How can a small helical protein cover a surface where greasy methionine, leucine and valine side chains lie among charged ones? That is the problem posed by this site on general odorant binding protein 2 from Grapholitini moths. All structures and binding effects described here are computed, not measured.

Target sequence: MALYWMVTVLLVVGGRMVDGTAEVMSLVTAHFGKALEQCREESQLSPEVLDEFHNFWREDFEVVHRELGCAIICMSNKFSLLQDDARMHHDNMHDYILSFPKGDVLSAKMVELIHNCEKQYDDISDDCSRVVKVAACFKVGATQAGIAPEVAMIEAVLEKY

Starting binder, 80 residues forming two helices: SKKETEKRKKELAEEADYLNAKILKLDKELLKKAFKIAAKGDDEKANKEIKKAYDKHQKKVKKVEKQIAQVYIQYIDLMP

A model of the two together, with the target as the first chain:
């Protein structure tokens, strides 16, 4: 009989990251989220957008709704993260991520992932629809790269905002 | 002042480092306990005992993660 719970212990202990990228992503997500309520009101979006952003990193959450893309655009503009065409401003995104403790471990990877996702959906003319697909693509890429934040941590922090 | 804010941010970052180190210590303690239980040779009994140790470990980790979340909230509140 296999020791199932010994395997579980080894996976949990062995899988814990120590380079800080998931921790920095938690901080970036939470700080970015400070603009959420203002952007919901300014863009006249439904209250469901708040829940969608708060659930963004959950494994069982599907990132598909156009209104979330509209919220992300507004929030990104609050921190000067977009060009005039609603694509990522590369230098400003680098600077934003670098402003967080240990942000240097995350900045190049995050910018690369977002850029690659933007290229994949460049043919979508509606900014909100394109941005939500880019966000969904980014979530998948970040999860595969091991830089997605721990969900319990981000939920606790976002509940305050 | 800006100088006081940067000092507080540094102190908060150091507290988060301490709390993350506490989680790694809890991981090491769980691993040591799990290997000791597994060495007893009764797989069904060991599996139940390891699950119990894992569940206790998860409760302790979640408590520390809540402390880390509070540190992050304070840090983010100091950012423009």
């Amino acid at each position: 009989m296999a020791l199932y719970w010994m395997v579980t212990v080894l996976l949990v202990v062995g899988g814990r990251m120590v380079d800080g990228t998931a921790e920095v992503m938690s901080l970036v997500t939470a700080h970015f989220g400070k603009a959420l309520e203002q952007c919901r009101e300014e863009s006249q979006l439904s209250p469901e957008v708040l829940d969608e952003f708060h659930n963004f990193w959950r494994e069982d959450f599907e990132v598909v709704h156009r209104e979330l893309g509209c919220a992300i655009i507004c929030m990104s503009n609050k921190f000067s993260l977009l060009q005039d065409d609603a694509r990522m401003h590369h230098d400003n995104m680098h600077d934003y991520i670098l402003s967080f403790p240990k942000g240097d471990v995350l900045s190049a990877k995050m910018v690369e992932l977002i850029h690659n996702c933007e290229k994949q959906y460049d043919d979508i003319s509606d900014d909100c629809s394109r941005v939500v697909k880019v966000a969904a693509c980014f979530k998948v890429g970040a999860t595969q790269a091991g830089i997605a934040p721990e969900v319990a941590m981000i939920e606790a922090v976002l509940e305050k905002y | 002042s800006k100088k006081e804010t940067e000092k507080r941010k540094k102190e908060l970052a150091e507290e988060a480092d301490y709390l993350n180190a506490k989680i790694l210590k809890l991981d090491k303690e769980l691993l040591k306990k799990a290997f000791k239980i597994a060495a007893k040779g009764d797989d069904e009994k060991a599996n139940k005992e390891i699950k119990k140790a894992y569940d206790k470990h998860q409760k302790k980790v979640k408590k520390v993660e809540k402390q880390i979340a509070q540190v992050y909230i304070q840090y983010i509140d100091l950012m423009p």

## Step 1: Along helix 2

How is predicted binding affected by D43E, H57N and Q70K together? It isn't, really. Binder residue 43 trades target Leu3 for Ala2, Asn57 hydrogen-bonds to target Arg16, which histidine only grazed, and residue 70 has no lasting contact either way. The starting design remains the current lead.

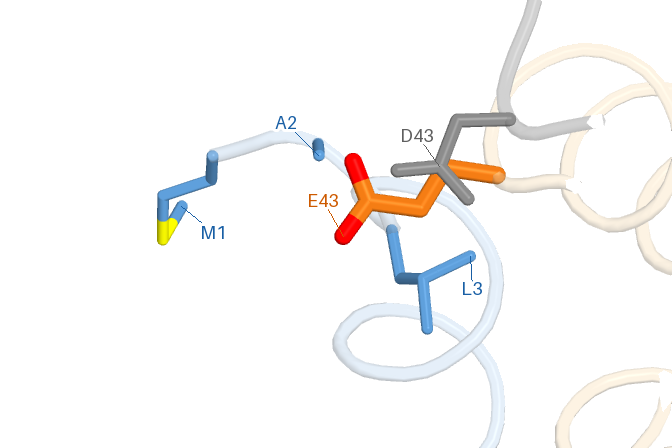
D43E beside target Met1, Ala2 and Leu3, with the old side chain gray, the new one orange and the target blue. These views use one predicted model apiece and draw its polar contacts as dashes; the discussion ignores those that don't recur across predictions.

## Step 2: Position 69

Would the binder bind better or worse after A69V? Neither, by prediction. Alanine on helix 2 just brushes target Met153, Ala156 and Val157. The larger valine rests against the last two without evident benefit and is not kept.

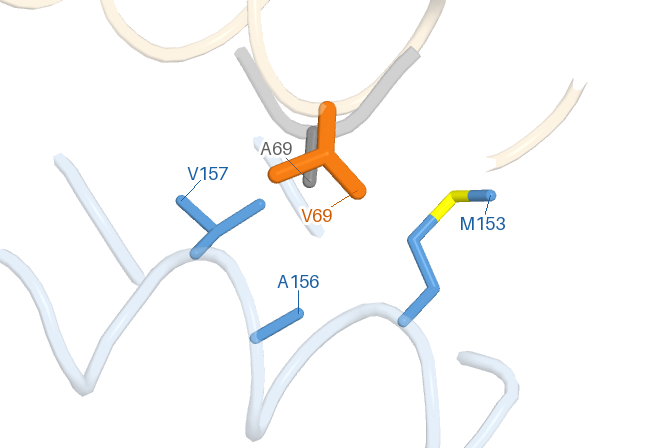
A69V with target Met153, Ala156 and Val157.

## Step 3: Position 72

What verdict would you give Y72W? Favourable; predicted binding goes up. Like tyrosine, tryptophan on helix 2 hydrogen-bonds to target Glu23 and lies against Leu27, but it touches target Pro101 instead of Met153. Its broader ring plausibly buries more surface while still donating a hydrogen bond. Trp72 joins the current lead.

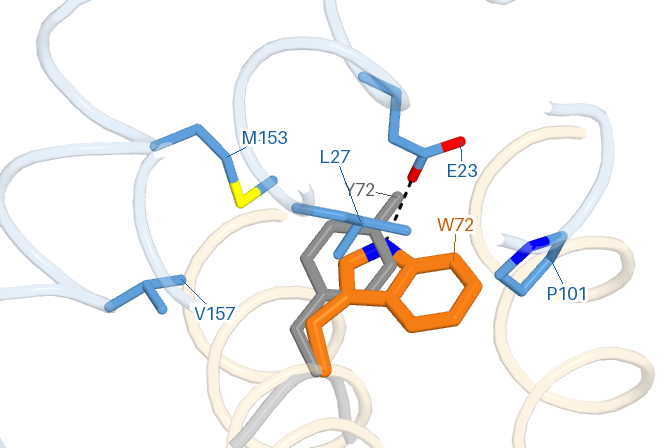
Y72W among target Glu23, Leu27, Pro101, Met153 and Val157.

## Step 4: Position 38

Would A38V be considered an affinity-maturing replacement? No, modelled affinity stays flat. Valine on helix 1 meets target Leu3 and Met6, where alanine hardly reached Leu3. The added hydrophobic contact seems to count for little, and Ala38 stays.

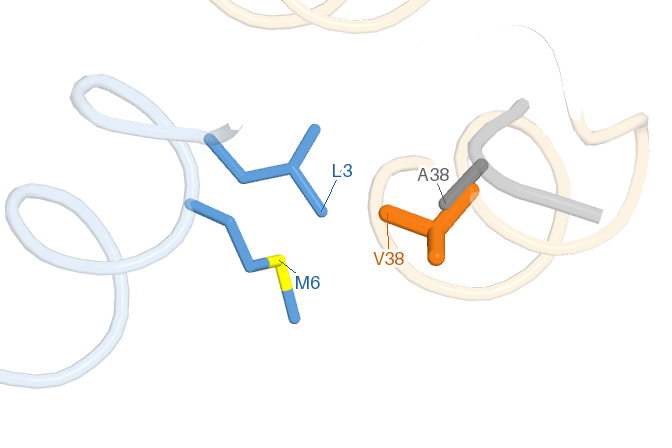
A38V beside target Leu3 and Met6.

## Step 5: Around Trp72

How do E65K, A69V and V71T together affect predicted binding? Positively. Glu65 only skimmed the target, whereas Lys65 forms a salt bridge with target Glu150 and leans on Met153, despite the target's positive Arg16 nearby. Val69 contacts target Met153, Ala156 and Val157, while residue 71 still has no steady partner. Binder Trp72 exchanges target Pro101 for Ser26, Met153 and Val157.

The salt bridge is a tempting explanation, but no single replacement can take the credit: A69V was neutral alone only in the Tyr72 design. All three carry forward.

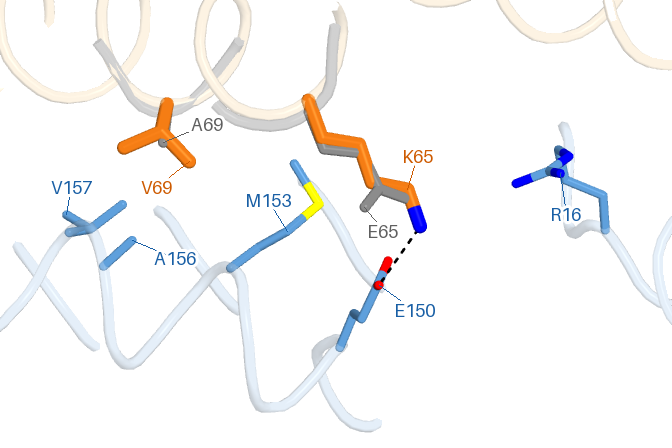
E65K and A69V with target Arg16, Glu150, Met153, Ala156 and Val157.

## Step 6: Position 51

Is binding better or worse after K51R? Neither; it is expected to be similar. Both long, positive side chains reach from helix 2 to lie against target Trp5, apparently doing the same job. Lys51 stays.

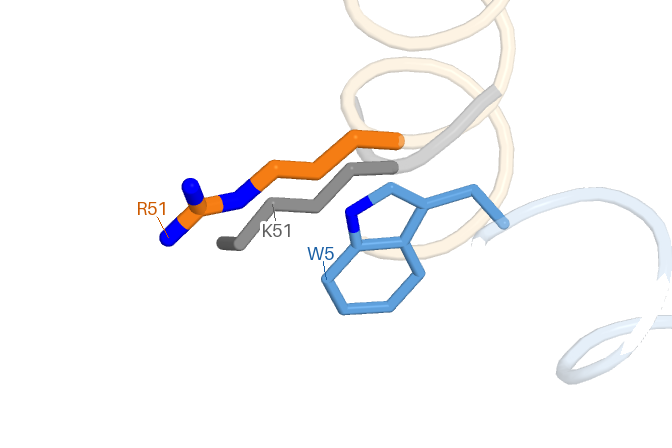
K51R beside target Trp5.

## Step 7: Position 34

What is your verdict on A34S? Neutral; computed binding is flat. Serine on helix 1 touches target Met6 just as alanine does, suggesting room for a hydroxyl but no reward for it. The current lead keeps Ala34.

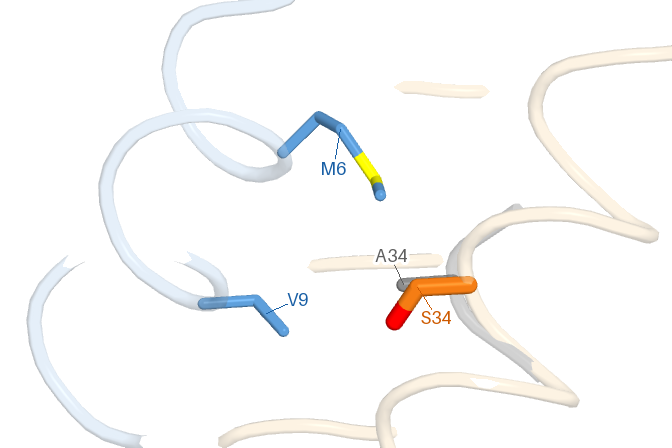
A34S with target Met6 and Val9.

## Step 8: Position 79

Does M79V mature affinity? No, predicted affinity holds level. In the binder's tail, the shorter valine gives up target Phe100 but keeps the contact with His31 and the backbone hydrogen bond to Lys34, adding another to His31. Loss and gain may cancel, and Met79 remains.

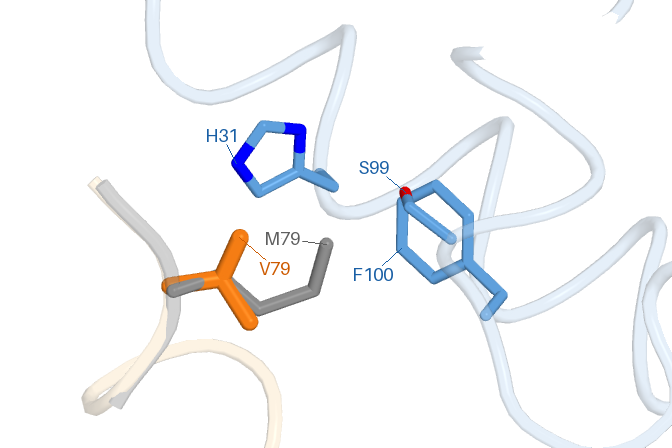
M79V near target His31, Ser99 and Phe100.

## Step 9: Both helices

How is modelled binding affected by A16D, F35M and Q58L? Hardly at all. Asp16 puts a like charge near target Glu23, which alanine merely grazed. Met35 preserves phenylalanine's contact with target Met6, and Leu58 loses glutamine's faint touch on target Val12. Other contacts shift in both directions, so opposing effects could be hidden. None is kept.

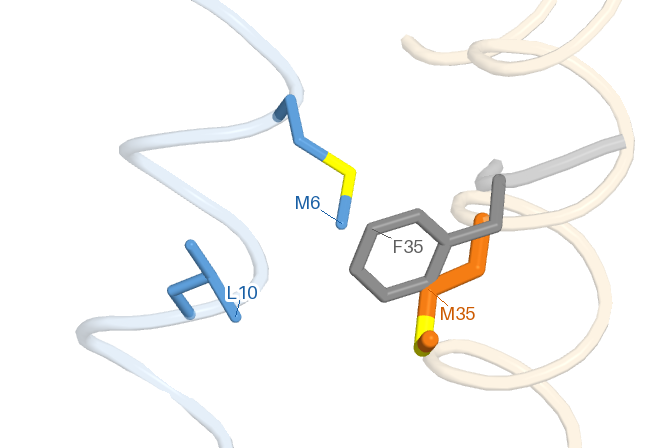
F35M beside target Met6 and Leu10.

## Step 10: Position 75

Would Y75P leave binding better or worse? Far worse, the prediction says. Tyrosine rests on target Pro101, while proline holds no steady contact. Lacking a backbone amide hydrogen, proline probably also distorts helix 2. That would fit the wider rearrangement: although some new contacts form, binder Asn20 loses target Glu23 and binder Lys65 loses target Glu150. Tyr75 stays.

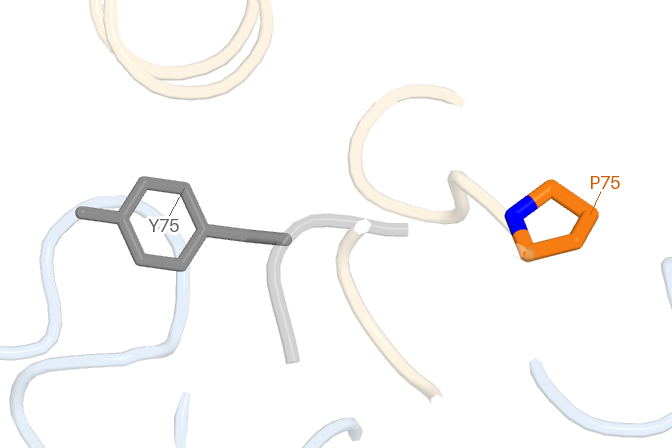
Y75P, with the old binder laid onto the new pose and no target residue near enough to draw.

## Step 11: Position 54

How would you judge Y54H? Neutral; predicted binding is about unchanged. Tyrosine on helix 2 spans target Trp5, Thr8, Val9 and Val12. The smaller histidine ring retains only Trp5 and Val9, which apparently suffices. The replacement is not adopted.

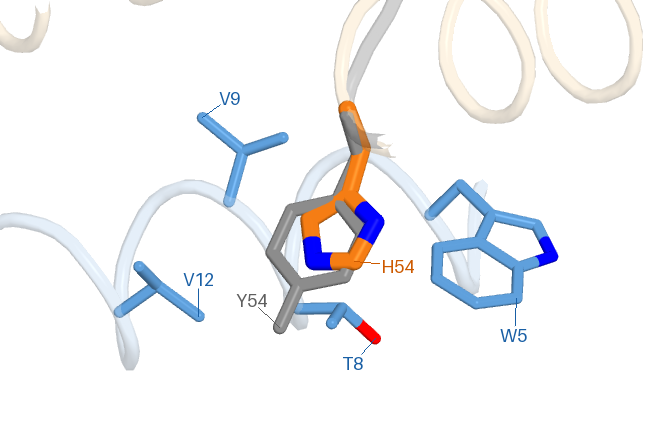
Y54H against target Trp5, Thr8, Val9 and Val12.

## Step 12: Position 76

Would I76L count as affinity-maturing? No, it sharply erodes predicted affinity. Near the end of helix 2, isoleucine nestles among target Leu27, Ala30, His31, Lys34 and Tyr161, with a backbone hydrogen bond to Lys34. Leucine keeps only Leu27 and His31. Since the two are isomers, the position of the branch probably decides the fit. Ile76 stays.

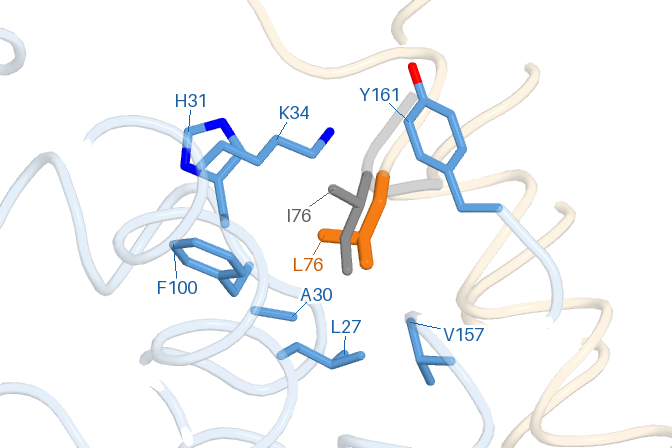
I76L among target Leu27, Ala30, His31, Lys34 and Tyr161.

## Step 13: Position 16

How does A16K affect computed binding? Positively. Alanine on helix 1 scarcely reaches target Glu23. Lysine forms a salt bridge with it and also lies against target Pro101. Reach and complementary charge may both help, though the neutral result with aspartate in step 9 cautions against crediting charge alone. Lys16 enters the current lead.

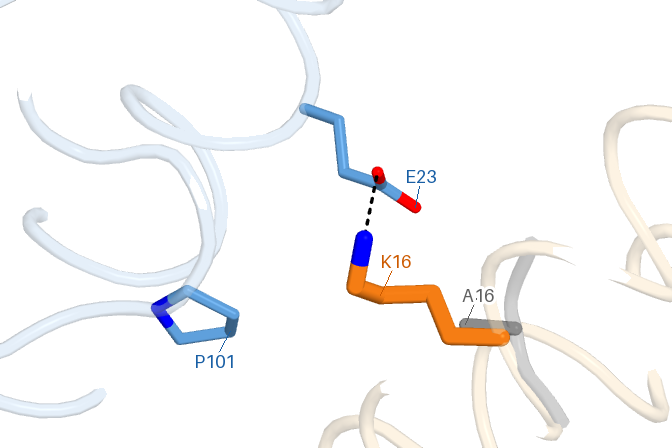
A16K with target Glu23 and Pro101.

## Step 14: Position 30

Does the binder do better or worse with L30V? Neither; predicted binding is similar. Leucine on helix 1 sits against target Val9, while the shorter valine only skims Val9 and Val13. Binder Leu31 picks up target Leu10, perhaps compensating. Leu30 is retained.

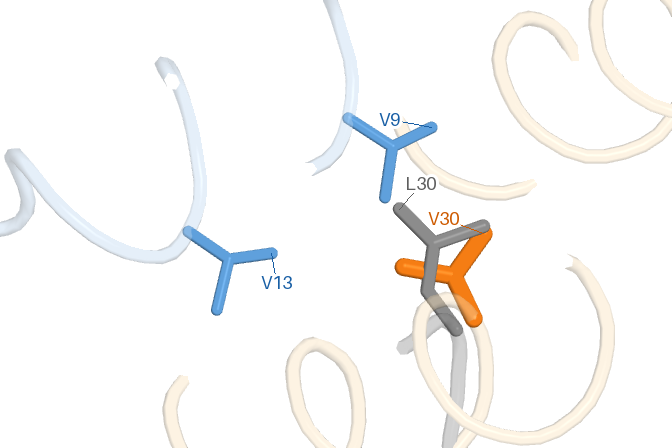
L30V near target Val9 and Val13.

## Step 15: Position 27

What verdict fits D27E? Neutral; modelled binding is flat. Either acid on helix 1 touches target Val13 and forms a salt bridge with Arg16, so the extra methylene seems tolerated, although binder Ile23 loses its contact with that arginine. Asp27 stays.

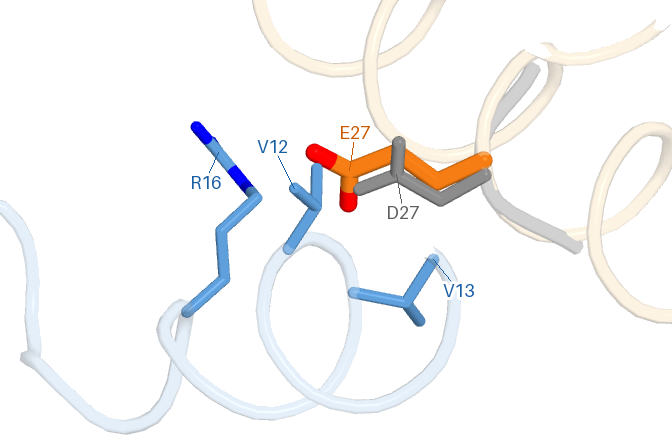
D27E with target Val12, Val13 and Arg16.

## Step 16: Charged positions

Do E14K, K16L and D43P together mature affinity? No, predicted affinity stays about the same. Residue 14 has no lasting target contact before or after. Leu16 forfeits the salt bridge and only brushes target Glu23 and Pro101, and Pro43 lets go of target Ala2 and Leu3. The contacts don't explain why these losses cost so little, but the Lys16 bridge appears dispensable in this combination. The current lead is unchanged.

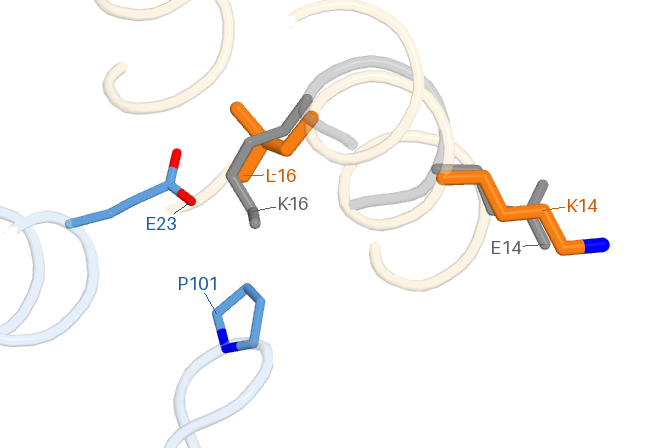
K16L and E14K with target Glu23 and Pro101.

## The resulting binder

The best design comes from step 13 and carries A16K, E65K, A69V, V71T and Y72W. It is predicted to bind far better than the start, with a confidently modelled interface.

Its sequence: SKKETEKRKKELAEEKDYLNAKILKLDKELLKKAFKIAAKGDDEKANKEIKKAYDKHQKKVKKVKKQIVQTWIQYIDLMP

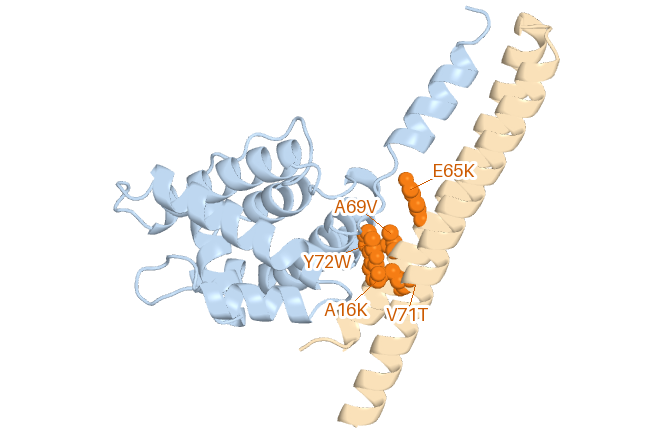
The whole final complex, with the target pale blue, the binder pale orange and side chains that differ from the start as orange spheres.

## What this target wants

The predictions favour a closely fitted hydrophobic face toward the end of binder helix 2: tryptophan at 72, hydrogen-bonding to target Glu23 while covering Leu27; isoleucine at 76, between target Leu27, His31 and Tyr161; and a helix-compatible residue such as tyrosine at 75, against target Pro101. They also favour lysines facing target acids, at 16 opposite Glu23 and at 65 opposite Glu150, the latter supported only together with Val69 and Thr71.

Binder positions 27, 30, 34, 38, 51 and 54, facing the target's N-terminal stretch, accept modest replacements without predicted gain, so an extra contact is not enough by itself. The replacements to avoid are proline at 75 and even the seemingly conservative leucine at 76.